# Recognition of a DUF952 Domain by an Antibody Fv

The target is a DUF952 domain-containing protein from Alphaproteobacteria; the chain studied may be one domain of a longer protein. The DUF label marks a domain family of unknown function.

Target sequence: MPLIFKIESESVWREAVATGWYAGADVDRSDGFVHFSTAQQITETAQRHFRGRAGLLAVAFEASDFGDRLVWEPSRGGALFPHLYPAAEGARIGLDPTRALWTMELPLGSDGVPIIPDRILAC

The binder is an antibody Fv, a heavy and a light variable domain. Residues are numbered sequentially along each chain as shown.

Starting design: VH: EVQLQQSGPELVQPGASVKISCKTSGYAFAFPKIHWVKQSHGKSLEWIGGIGDRFGSTSYKQSFKDKATLTVDKSSSTAYMELNSLTSEDSAVYYCATHDYDYWGQGTLVTVSA VL: DILLTQSPAILSVSPGERVSFSCRASQSVDNYLHWFQQRINGSPRLLIEYADQSASGIPSRFSGSGSGTDFTLTINSVESEDIADYYCQQGLSLPHTFGSGTKLEIK

This is the structural model for those sequences.
């Protein structure tokens, strides 16, 4: 079963845990689905979207736990990326943060790119 | 190779409607999210809206909510944009583009005659 | 709506010169700022994505920099095929918005 990952600020994730709902990042809400990355995609995601950003977590999820809400769609050069749609038409995007399997801090590297731990890359 | 092929130019009268097609090819196994963009002669690019795969999810710029209707036909890998109640201000080149704007159609010229 | 202001409106240079294009956002767009080239009668072509990352197949003379609200596209040594309009675009918030463009001319 593949793991999928969300990069998010620790403070936003902590608030989501406290309130019981993770509503996605700004770009997720504007796009209408939560963006995830696979182990093969997350390094490029960090480089493209999170350069210079400290205080980040990678949050791990089991892709199969989302059922047909998870759609693999072409993005960036035609590669398939996991997108988590609302459960029903008109519902808000997001997820129950108790679905998270684990989190890992992503320390900021000397080149300004968040470092992806080997444990994530091995997934 | 990913390609977006748009339908040909349209010359229409005011008040009419037009439906522009955008056929995608080169993707394995999935239909991409599509954005539509307007470019009036000599002017910048203006986002009209986008359409995703699931539920036919659409988003529209507010000024286009009553002007444009976006649909997809997944079986033919084709996105459509219908423009209604055309006026001279709708004369423009219209583009479709993939989600990340890394692939664009060739553009469809719509001319609304006076 | 996030307004993208491009300056100058027109750049006129000789081949081989270094040129820079400016894009300023009315509010932070993080790194969700992209640059496009549009030659006459052509479709937009993605040059730089996420502020500073070259798109596939883009010549190395094109580079981007900036974050937040202030962004720059640079052509290190202008070539005649670079005659085009250049647009910035933000993808962080709907509606997506484009700048007014900068026209590059060759003297």
């Amino acid at each position: 079963m593949p793991l999928i990952f969300k990069i998010e600020s620790e403070s936003v994730w902590r608030e989501a845990v406290a309130t019981g709902w993770y509503a996605g990042a700004d770009v997720d809400r504007s796009d209408g689905f939560v963006h995830f990355s696979t182990a093969q995609q997350i390094t490029e995601t960090a480089q493209r979207h999170f350069r210079g950003r400290a205080g980040l977590l990678a949050v791990a999820f089991e892709a199969s736990d989302f059922g047909d809400r998870l759609v693999w769609e072409p993005s960036r050069g035609g590669a398939l990326f996991p997108h988590l749609y609302p459960a029903a038409e008109g519902a808000r995007i997001g997820l129950d943060p108790t679905r998270a399997l684990w989190t890992m801090e992503l320390p900021l590297g000397s080149d300004g790119v968040p470092i992806i731990p080997d444990r994530i890359l091995a997934c | 190779e990913v390609q977006l092929q748009q339908s040909g130019p349209e010359l229409v009268q005011p008040g009419a409607s037009v439906k522009i097609s955008c056929k995608t090819s080169g993707y394995a196994f999935a239909f991409p999210k599509i954005h539509w963009v307007k470019q009036s002669h000599g002017k910048s690019l203006e986002w009209i809206g986008g359409i995703g795969d699931r539920f036919g999810s659409t988003s529209y710029k507010q000024s286009f909510k009553d002007k444009a209707t976006l649909t997809v036909d997944k079986s033919s890998s084709t996105a459509y944009m219908e423009l209604n109640s055309l006026t001279s201000e709708d004369s423009a080149v219209y583009y479709c583009a993939t989600h990340d704007y890394d692939y664009w159609g060739q553009g469809t010229l719509v001319t609304v005659s006076a | 709506d996030i307004l993208l202001t491009q300056s100058p409106a027109i750049l006129s240079v000789s081949p081989g010169e270094r040129v820079s294009f400016s894009c300023r956002a009315s509010q932070s767009v993080d790194n969700y700022l992209h640059w496009f080239q549009q030659r006459i009668n052509g479709s937009p072509r993605l040059l730089i994505e996420y502020a500073d990352q070259s798109a596939s197949g883009i010549p190395s003379r094109f580079s981007g920099s900036g974050s937040g609200t202030d962004f720059t596209l640079t052509i290190n040594s202008v070539e005649s095929e670079d005659i085009a309009d250049y647009y910035c675009q933000q993808g962080l918030s709907l509606p997506h918005t484009f700048g007014s463009g900068t026209k590059l001319e060759i003297k």

Every structure and every outcome here is computed: complexes are predicted, and binding is inferred from how good their interfaces look. Nothing is measured, and whether any design truly binds is unknown.

The site on the target combines several kinds of surface. Asp26, Val27, Ser30 and Asp31 lie on helix, as do the basic Arg48 and His49. Val71, Glu73, Pro74, Ser75 and His83 lie on strands. Loops supply Phe33, Asp68, Arg76 and the stretch from Tyr85 to Glu89.

In the starting model the heavy chain covers the strands and the Tyr85–Glu89 loop. Heavy Arg54 pairs with target Asp68, heavy Phe55 rests on Ala88, and heavy Pro32 touches Pro74. The light chain covers the helices: light Leu92 sits against Asp26 and Val27, and light Glu49 pairs with Arg48.

## Light E49A and light L92V

The mutant carrying light E49A and light L92V is scored against the starting design, and its predicted binding is judged equivalent. The starting design stays the best design so far. Light Glu49, a framework residue, loses its salt bridge with target Arg48, and the new alanine rests on Arg76 instead. In CDR-L3, the smaller Val92 only grazes Asp26, Val27 and Ser30, where leucine packs firmly. Heavy Asp100 gains a backbone hydrogen bond to Arg76, which may help offset these losses.

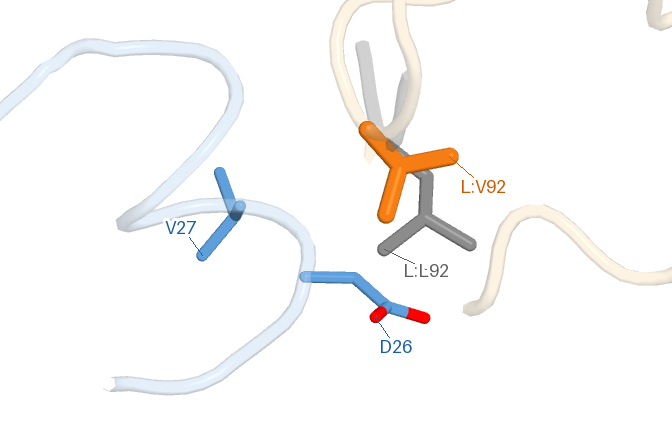
Light L92V near target residues Asp26 and Val27, with the old side chain in gray, the new one in orange and the target in blue. Here and below, any dashes link polar atoms that lie close in one sampled model; the text follows the consensus of the predictions, so the two can differ.

## Heavy R54M, light Y32H, light D52Q and light S93L

Note: heavy R54M, light Y32H, light D52Q and light S93L together are expected to weaken the complex greatly. The mutant is set aside. Before the edits, heavy Arg54 in CDR-H2 pairs with Asp68 and packs on Tyr85, while light Tyr32 packs on Val27 and His49. Light Asp52 makes no steady contact, and light Ser93 only brushes Ser30. The model of the mutant is too uncertain for its new contacts to be read. One likely factor is that methionine has no charge to offer Asp68, but the four edits cannot be separated.

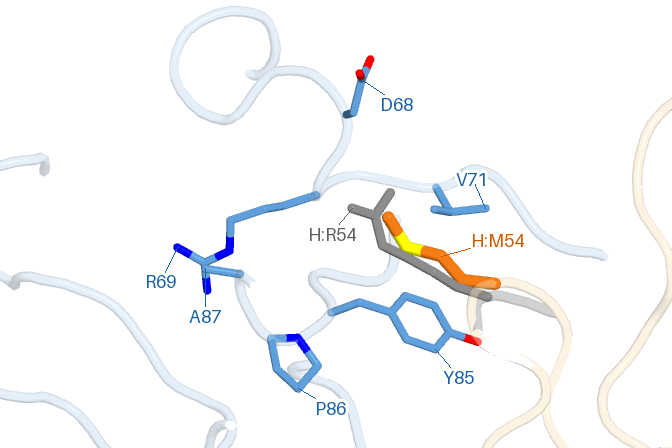
Heavy R54M beside target residues Asp68, Arg69, Val71, Tyr85, Pro86 and Ala87.

## Heavy Y27L, heavy F55I, heavy Y103L and light S93H

Assessed with heavy Y27L, heavy F55I, heavy Y103L and light S93H, the binder is predicted to perform like the best design so far, which is kept. Heavy Leu27 loses most of tyrosine's contact with Pro74 and Gly78, and heavy Leu103 loses the contact with Gly77. In exchange, heavy Ile55 packs on Ala88 and Glu89, light His93 reaches Asp26, and the unedited heavy Ser57 meets Tyr85. Gains and losses plausibly balance, though the individual contributions stay hidden.

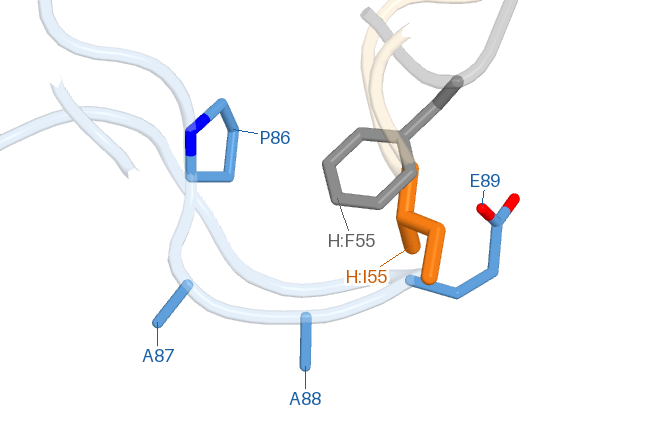
Heavy F55I beside target residues Pro86, Ala87, Ala88 and Glu89.

## Heavy P32G and heavy R54Y

With heavy P32G and heavy R54Y in place, the binder is predicted to bind the target far less readily, and the best design so far is unchanged. Heavy Pro32, in CDR-H1, packs on target Pro74; glycine has no side chain with which to do so. Heavy Tyr54 is aromatic but uncharged, so it cannot replace arginine's salt bridge with Asp68. Both losses may matter, yet the pose is unreliable and the pair cannot be split.

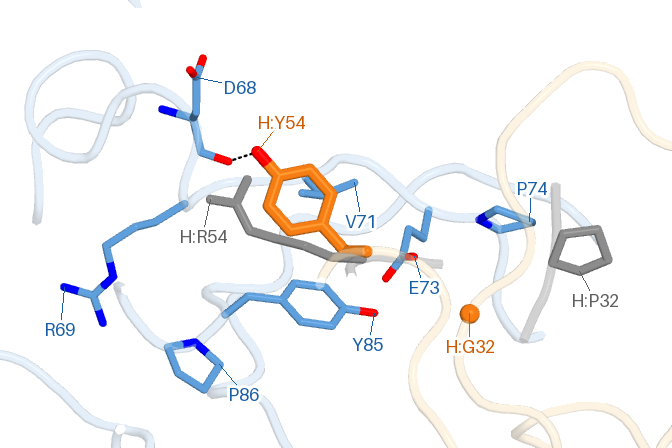
Heavy R54Y and heavy P32G near target residues Asp68, Arg69, Val71, Glu73, Pro74, Tyr85 and Pro86.

## Heavy P32Y

When heavy P32Y is modeled alone, the complex is predicted to be greatly stabilized, and this mutant becomes the best design so far. Proline touches only Pro74. Tyrosine packs on Phe33, Glu73 and His83, and the whole binder settles into a shifted pose. Heavy Phe55 gains contact with Ala87, while heavy Arg54 gives up its hydrogen bond to the backbone of Asp68. A large aromatic side chain suits a patch that contains Phe33 and His83, which probably accounts for much of the gain.

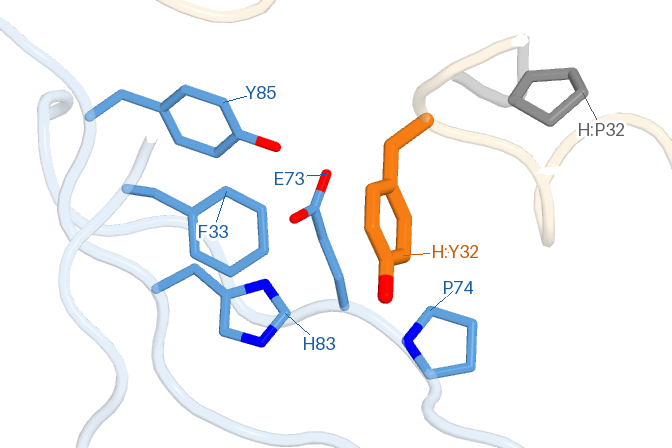
Heavy P32Y near target residues Phe33, Glu73, Pro74, His83 and Tyr85, with the old binder laid onto the new pose.

## Heavy Y32P, heavy D53H, heavy D100K and light D30Y

The mutant with heavy Y32P, heavy D53H, heavy D100K and light D30Y is scored against the best design so far, and its predicted binding is judged worse. It is not carried forward. Heavy Pro32 still packs on Phe33 and adds Tyr85, but Glu73 and His83 lose their partner. Heavy His53 makes no steady contact, as with the aspartate before it. Heavy Lys100 brushes Ser75 instead of Arg76, and light Tyr30 gains packing on Arg53. The smaller, non-aromatic proline may explain part of the decline, but three other edits accompany it.

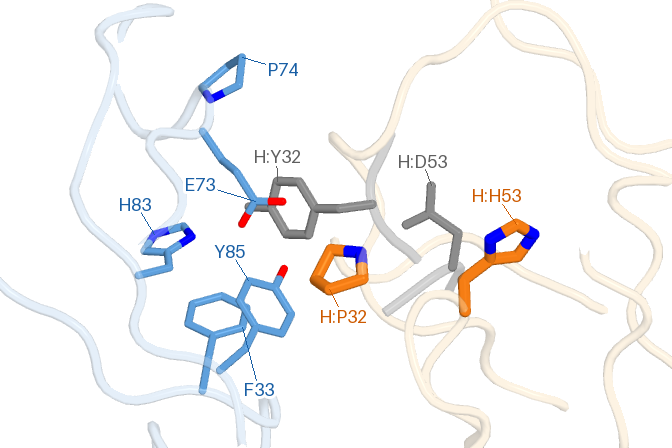
Heavy Y32P and heavy D53H near target residues Phe33, Glu73, Pro74, His83 and Tyr85.

## Heavy A30N, heavy H99T, light L94D and light H96F

Note: heavy A30N, heavy H99T, light L94D and light H96F in combination are expected to weaken the complex greatly, so the best design so far stands. Heavy His99 packs on Asp31, light Leu94 packs on Ser30, and light His96 hydrogen-bonds to Ser30; heavy Ala30 has no steady contact. No trustworthy arrangement emerges for the mutant. Phenylalanine at light position 96 cannot make histidine's side-chain hydrogen bond, one possible cause among several.

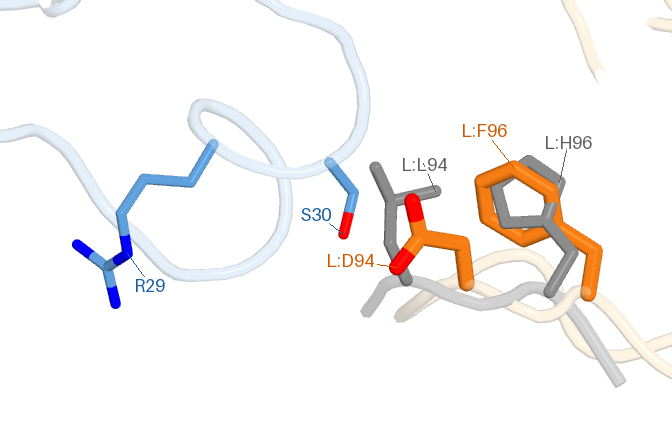
Light L94D and light H96F beside target residues Arg29 and Ser30.

## Heavy F55W and heavy D102E

Assessed with heavy F55W and heavy D102E, the binder is predicted to fall far short of the best design so far, which is retained. Heavy Trp55 covers the same Ala87, Ala88 and Glu89 as phenylalanine did. Heavy Glu102, in CDR-H3, loses even the light touch that aspartate had on Arg76. Elsewhere, heavy Tyr32 drops its packing on Phe33 and His83, while heavy Phe31 gains contacts with Val71, Glu73 and Tyr85. The loss of aromatic contacts around Tyr32 may contribute, but which edit causes it is unclear.

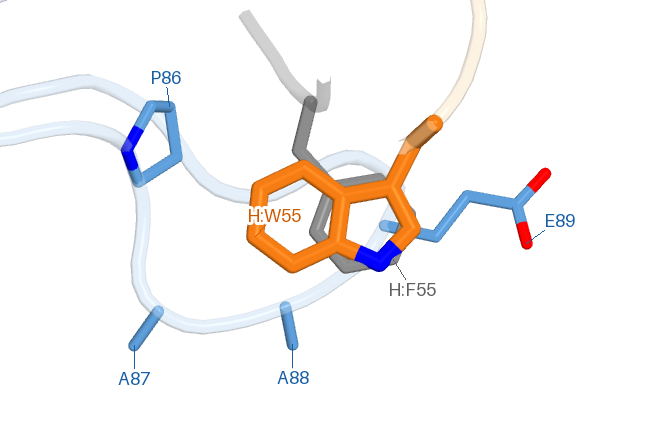
Heavy F55W beside target residues Pro86, Ala87, Ala88 and Glu89.

## Heavy R54F

With heavy R54F as its only edit, the binder is predicted to bind the target far less readily, and the edit is dropped. In the current pose, heavy Arg54 packs on Val71 and Tyr85 and forms a salt bridge with Glu73. Phenylalanine merely skims Asp68. The likeliest reason is charge: the site is acidic here, and a neutral ring cannot pair with Glu73.

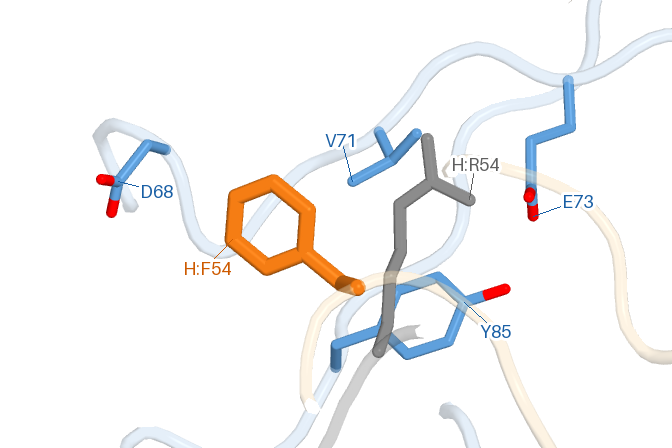
Heavy R54F near target residues Asp68, Val71, Glu73 and Tyr85.

## Heavy A30V, heavy K33N, light E49D and light G91N

When heavy A30V, heavy K33N, light E49D and light G91N are modeled together, the complex is predicted to be greatly destabilized. The best design so far does not change. Yet many contacts survive: heavy Asn33 still hydrogen-bonds to the backbone of Asp31, light Asp49 keeps a salt bridge with Arg76, and light Asn91 keeps its backbone bond to Ser30. Heavy Val30 lightly touches Pro74. Heavy Tyr32 loses His83 and heavy Phe55 loses Ala87, but these changes do not clearly explain so large a drop.

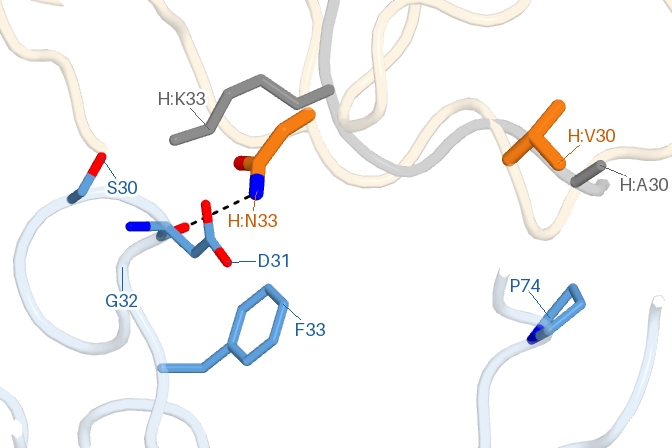
Heavy K33N and heavy A30V near target residues Ser30, Asp31, Gly32, Phe33 and Pro74.

## Heavy A30V, heavy G52L, heavy F55W and light A55V

The mutant with heavy A30V, heavy G52L, heavy F55W and light A55V is scored against the best design so far. Its predicted binding is judged better, and it takes over as the best design so far. Heavy Leu52, in CDR-H2, packs on Phe33 and Tyr85, where glycine made no steady contact. Heavy Trp55 packs on Pro86, Ala88 and Glu89, and heavy Val30 grazes Pro74. Heavy Tyr32 adds packing and a hydrogen bond to Pro74, while light Val55 remains without steady contact. Leucine's new nonpolar contact is a plausible contributor, but the four edits share the credit.

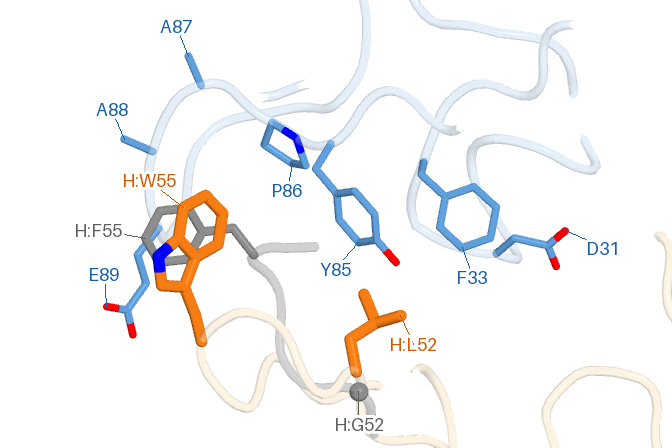
Heavy F55W and heavy G52L near target residues Asp31, Phe33, Tyr85, Pro86, Ala87, Ala88 and Glu89, with the old binder laid onto the new pose.

## Heavy D102E

Note: heavy D102E, now tested alone, is expected to weaken the complex greatly, and it is rejected. On paper glutamate gains something, because it packs on Arg76 and forms a salt bridge with it. At the same time, heavy Asp100 loses its side-chain hydrogen bond to the Arg76 backbone. The longer acid may disturb this neighboring contact, though the contacts alone do not account for the size of the fall.

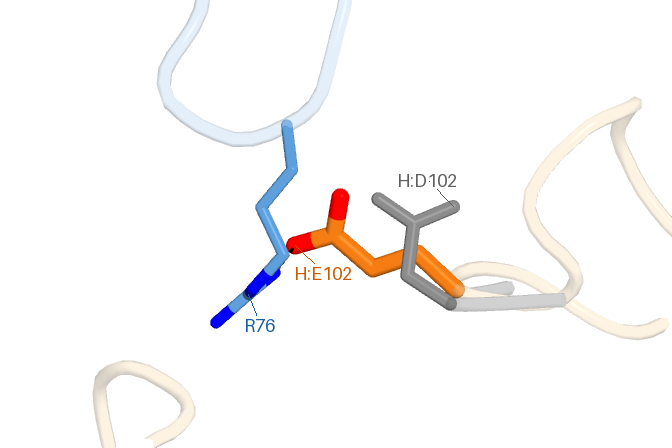
Heavy D102E beside target residue Arg76.

## Heavy F29S and heavy W55Y

Assessed with heavy F29S and heavy W55Y, the binder is predicted to outperform the best design so far and replaces it. Heavy Ser29 still packs on Pro74, as phenylalanine did. Heavy Tyr55 keeps tryptophan's packing on Pro86, Ala88 and Glu89, and its side chain adds hydrogen bonds to the backbone of Pro86, Ala87 and Ala88. A ring with a hydroxyl group can serve both roles, which probably favors tyrosine here, although F29S is not tested separately.

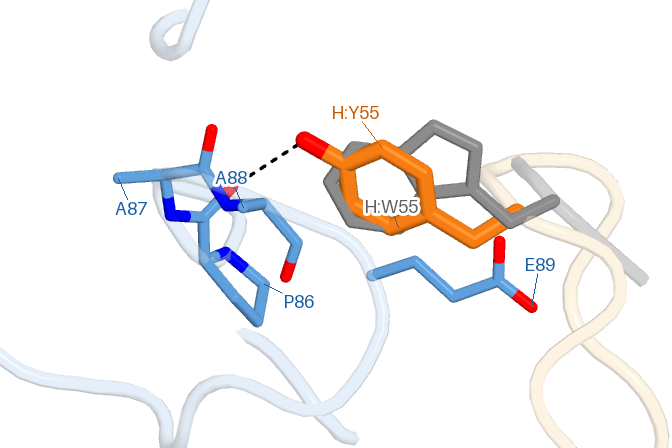
Heavy W55Y beside target residues Pro86, Ala87, Ala88 and Glu89.

## Light L92H

With light L92H alone, the binder is predicted to bind the target less readily, so leucine stays. Light Leu92 packs on Asp26 and Val27 and makes a backbone hydrogen bond to Ser30. Histidine keeps only the Asp26 contact. Light His96 gains a bond to Ser30, but light Glu49 loses its salt bridge with Arg48. Histidine, being more polar, is probably a poorer match for Val27.

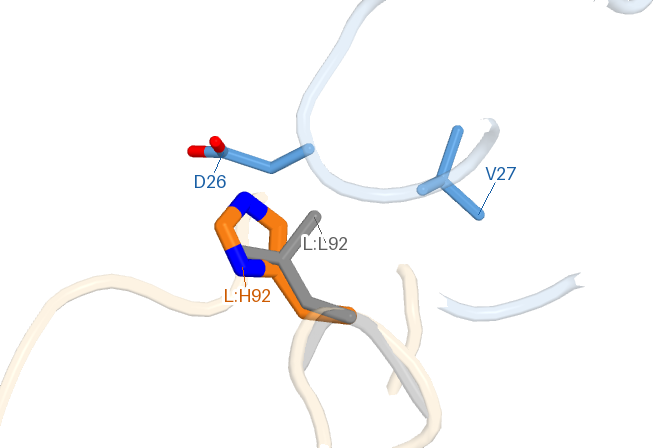
Light L92H beside target residues Asp26 and Val27.

## Light Q53W

When light Q53W is modeled, the complex is predicted to be essentially unaffected, and the best design so far is kept. Light Gln53, in CDR-L2, hydrogen-bonds to Arg48 and packs on it. Tryptophan gives up that bond but spreads over Arg48, His49 and Arg76. Light Asn31 gains packing on His49, while light Leu46 loses Arg76 and light Glu49 loses its salt bridge with Arg48. Broader packing may simply compensate for the lost polar contacts.

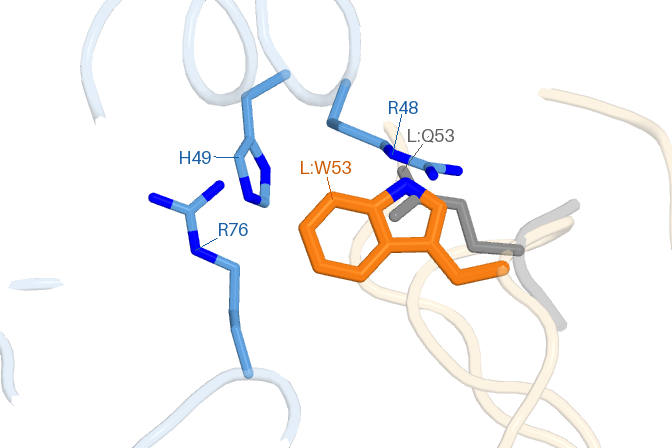
Light Q53W near target residues Arg48, His49 and Arg76.

## Heavy V30P, heavy R54V, heavy Y55F and light L94F

The mutant with heavy V30P, heavy R54V, heavy Y55F and light L94F is scored against the best design so far, and its predicted binding is judged far worse. Heavy Val54 cannot reproduce arginine's hydrogen bond to the Asp68 backbone, and heavy Phe55 lacks the hydroxyl with which tyrosine bonds to the 86–88 backbone. These losses are plausible causes, but the mutant's pose is unreliable and the edits are inseparable.

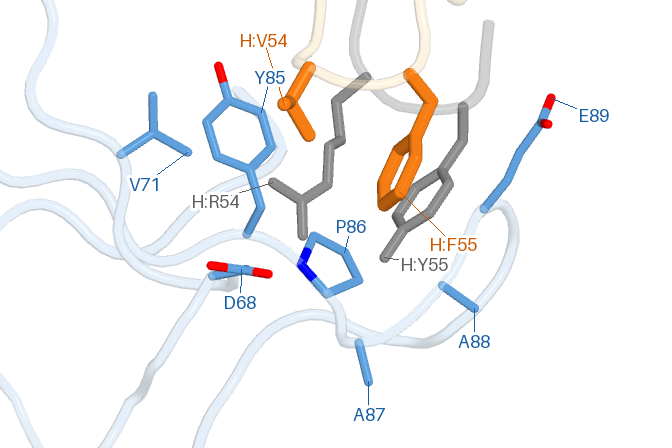
Heavy Y55F and heavy R54V near target residues Asp68, Val71, Tyr85, Pro86, Ala87, Ala88 and Glu89.

## The final design

The overall best is the design carrying heavy P32Y, A30V, G52L, F29S and F55Y, the last reached by way of tryptophan, together with light A55V. It is predicted to bind far better than the starting design, through a confidently modeled interface.

Final design: VH: EVQLQQSGPELVQPGASVKISCKTSGYASVFYKIHWVKQSHGKSLEWIGGILDRYGSTSYKQSFKDKATLTVDKSSSTAYMELNSLTSEDSAVYYCATHDYDYWGQGTLVTVSA VL: DILLTQSPAILSVSPGERVSFSCRASQSVDNYLHWFQQRINGSPRLLIEYADQSVSGIPSRFSGSGSGTDFTLTINSVESEDIADYYCQQGLSLPHTFGSGTKLEIK

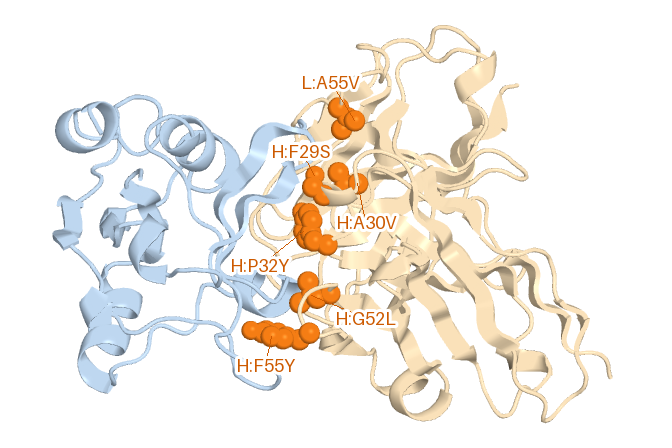
The whole final complex, with the target in pale blue, the binder in pale orange and the side chains that differ from the start as orange spheres.

## What this target wants from a binder

The predictions favor a heavy chain that joins aromatic packing to well-placed polar groups. Heavy position 32 wants tyrosine, set among Phe33, Glu73, Pro74 and His83; its gain over proline is the clearest single-edit result. Heavy position 54 wants arginine. Methionine, tyrosine, phenylalanine and valine all accompany large predicted losses, and phenylalanine does so alone.

Heavy position 55 tolerates several nonpolar side chains, but tyrosine looks best because it can pack on the Pro86–Glu89 loop and hydrogen-bond to its backbone. Leucine at heavy 52 appears useful against Phe33 and Tyr85, though it was tested only in company. Heavy position 102 favors aspartate: glutamate is costly even alone, despite its salt bridge with Arg76.

On the light chain, position 92 favors leucine over histidine beside Val27, while valine appears tolerable. Position 53 accepts glutamine or tryptophan over the basic Arg48 surface. Glutamate at position 49 can pair with Arg48 and Arg76, but alanine there, alongside L92V, brings no predicted loss.

The main things to avoid are neutral replacements for heavy Arg54 and a longer acid at heavy 102. A new salt bridge or a preserved contact does not by itself promise a better predicted complex.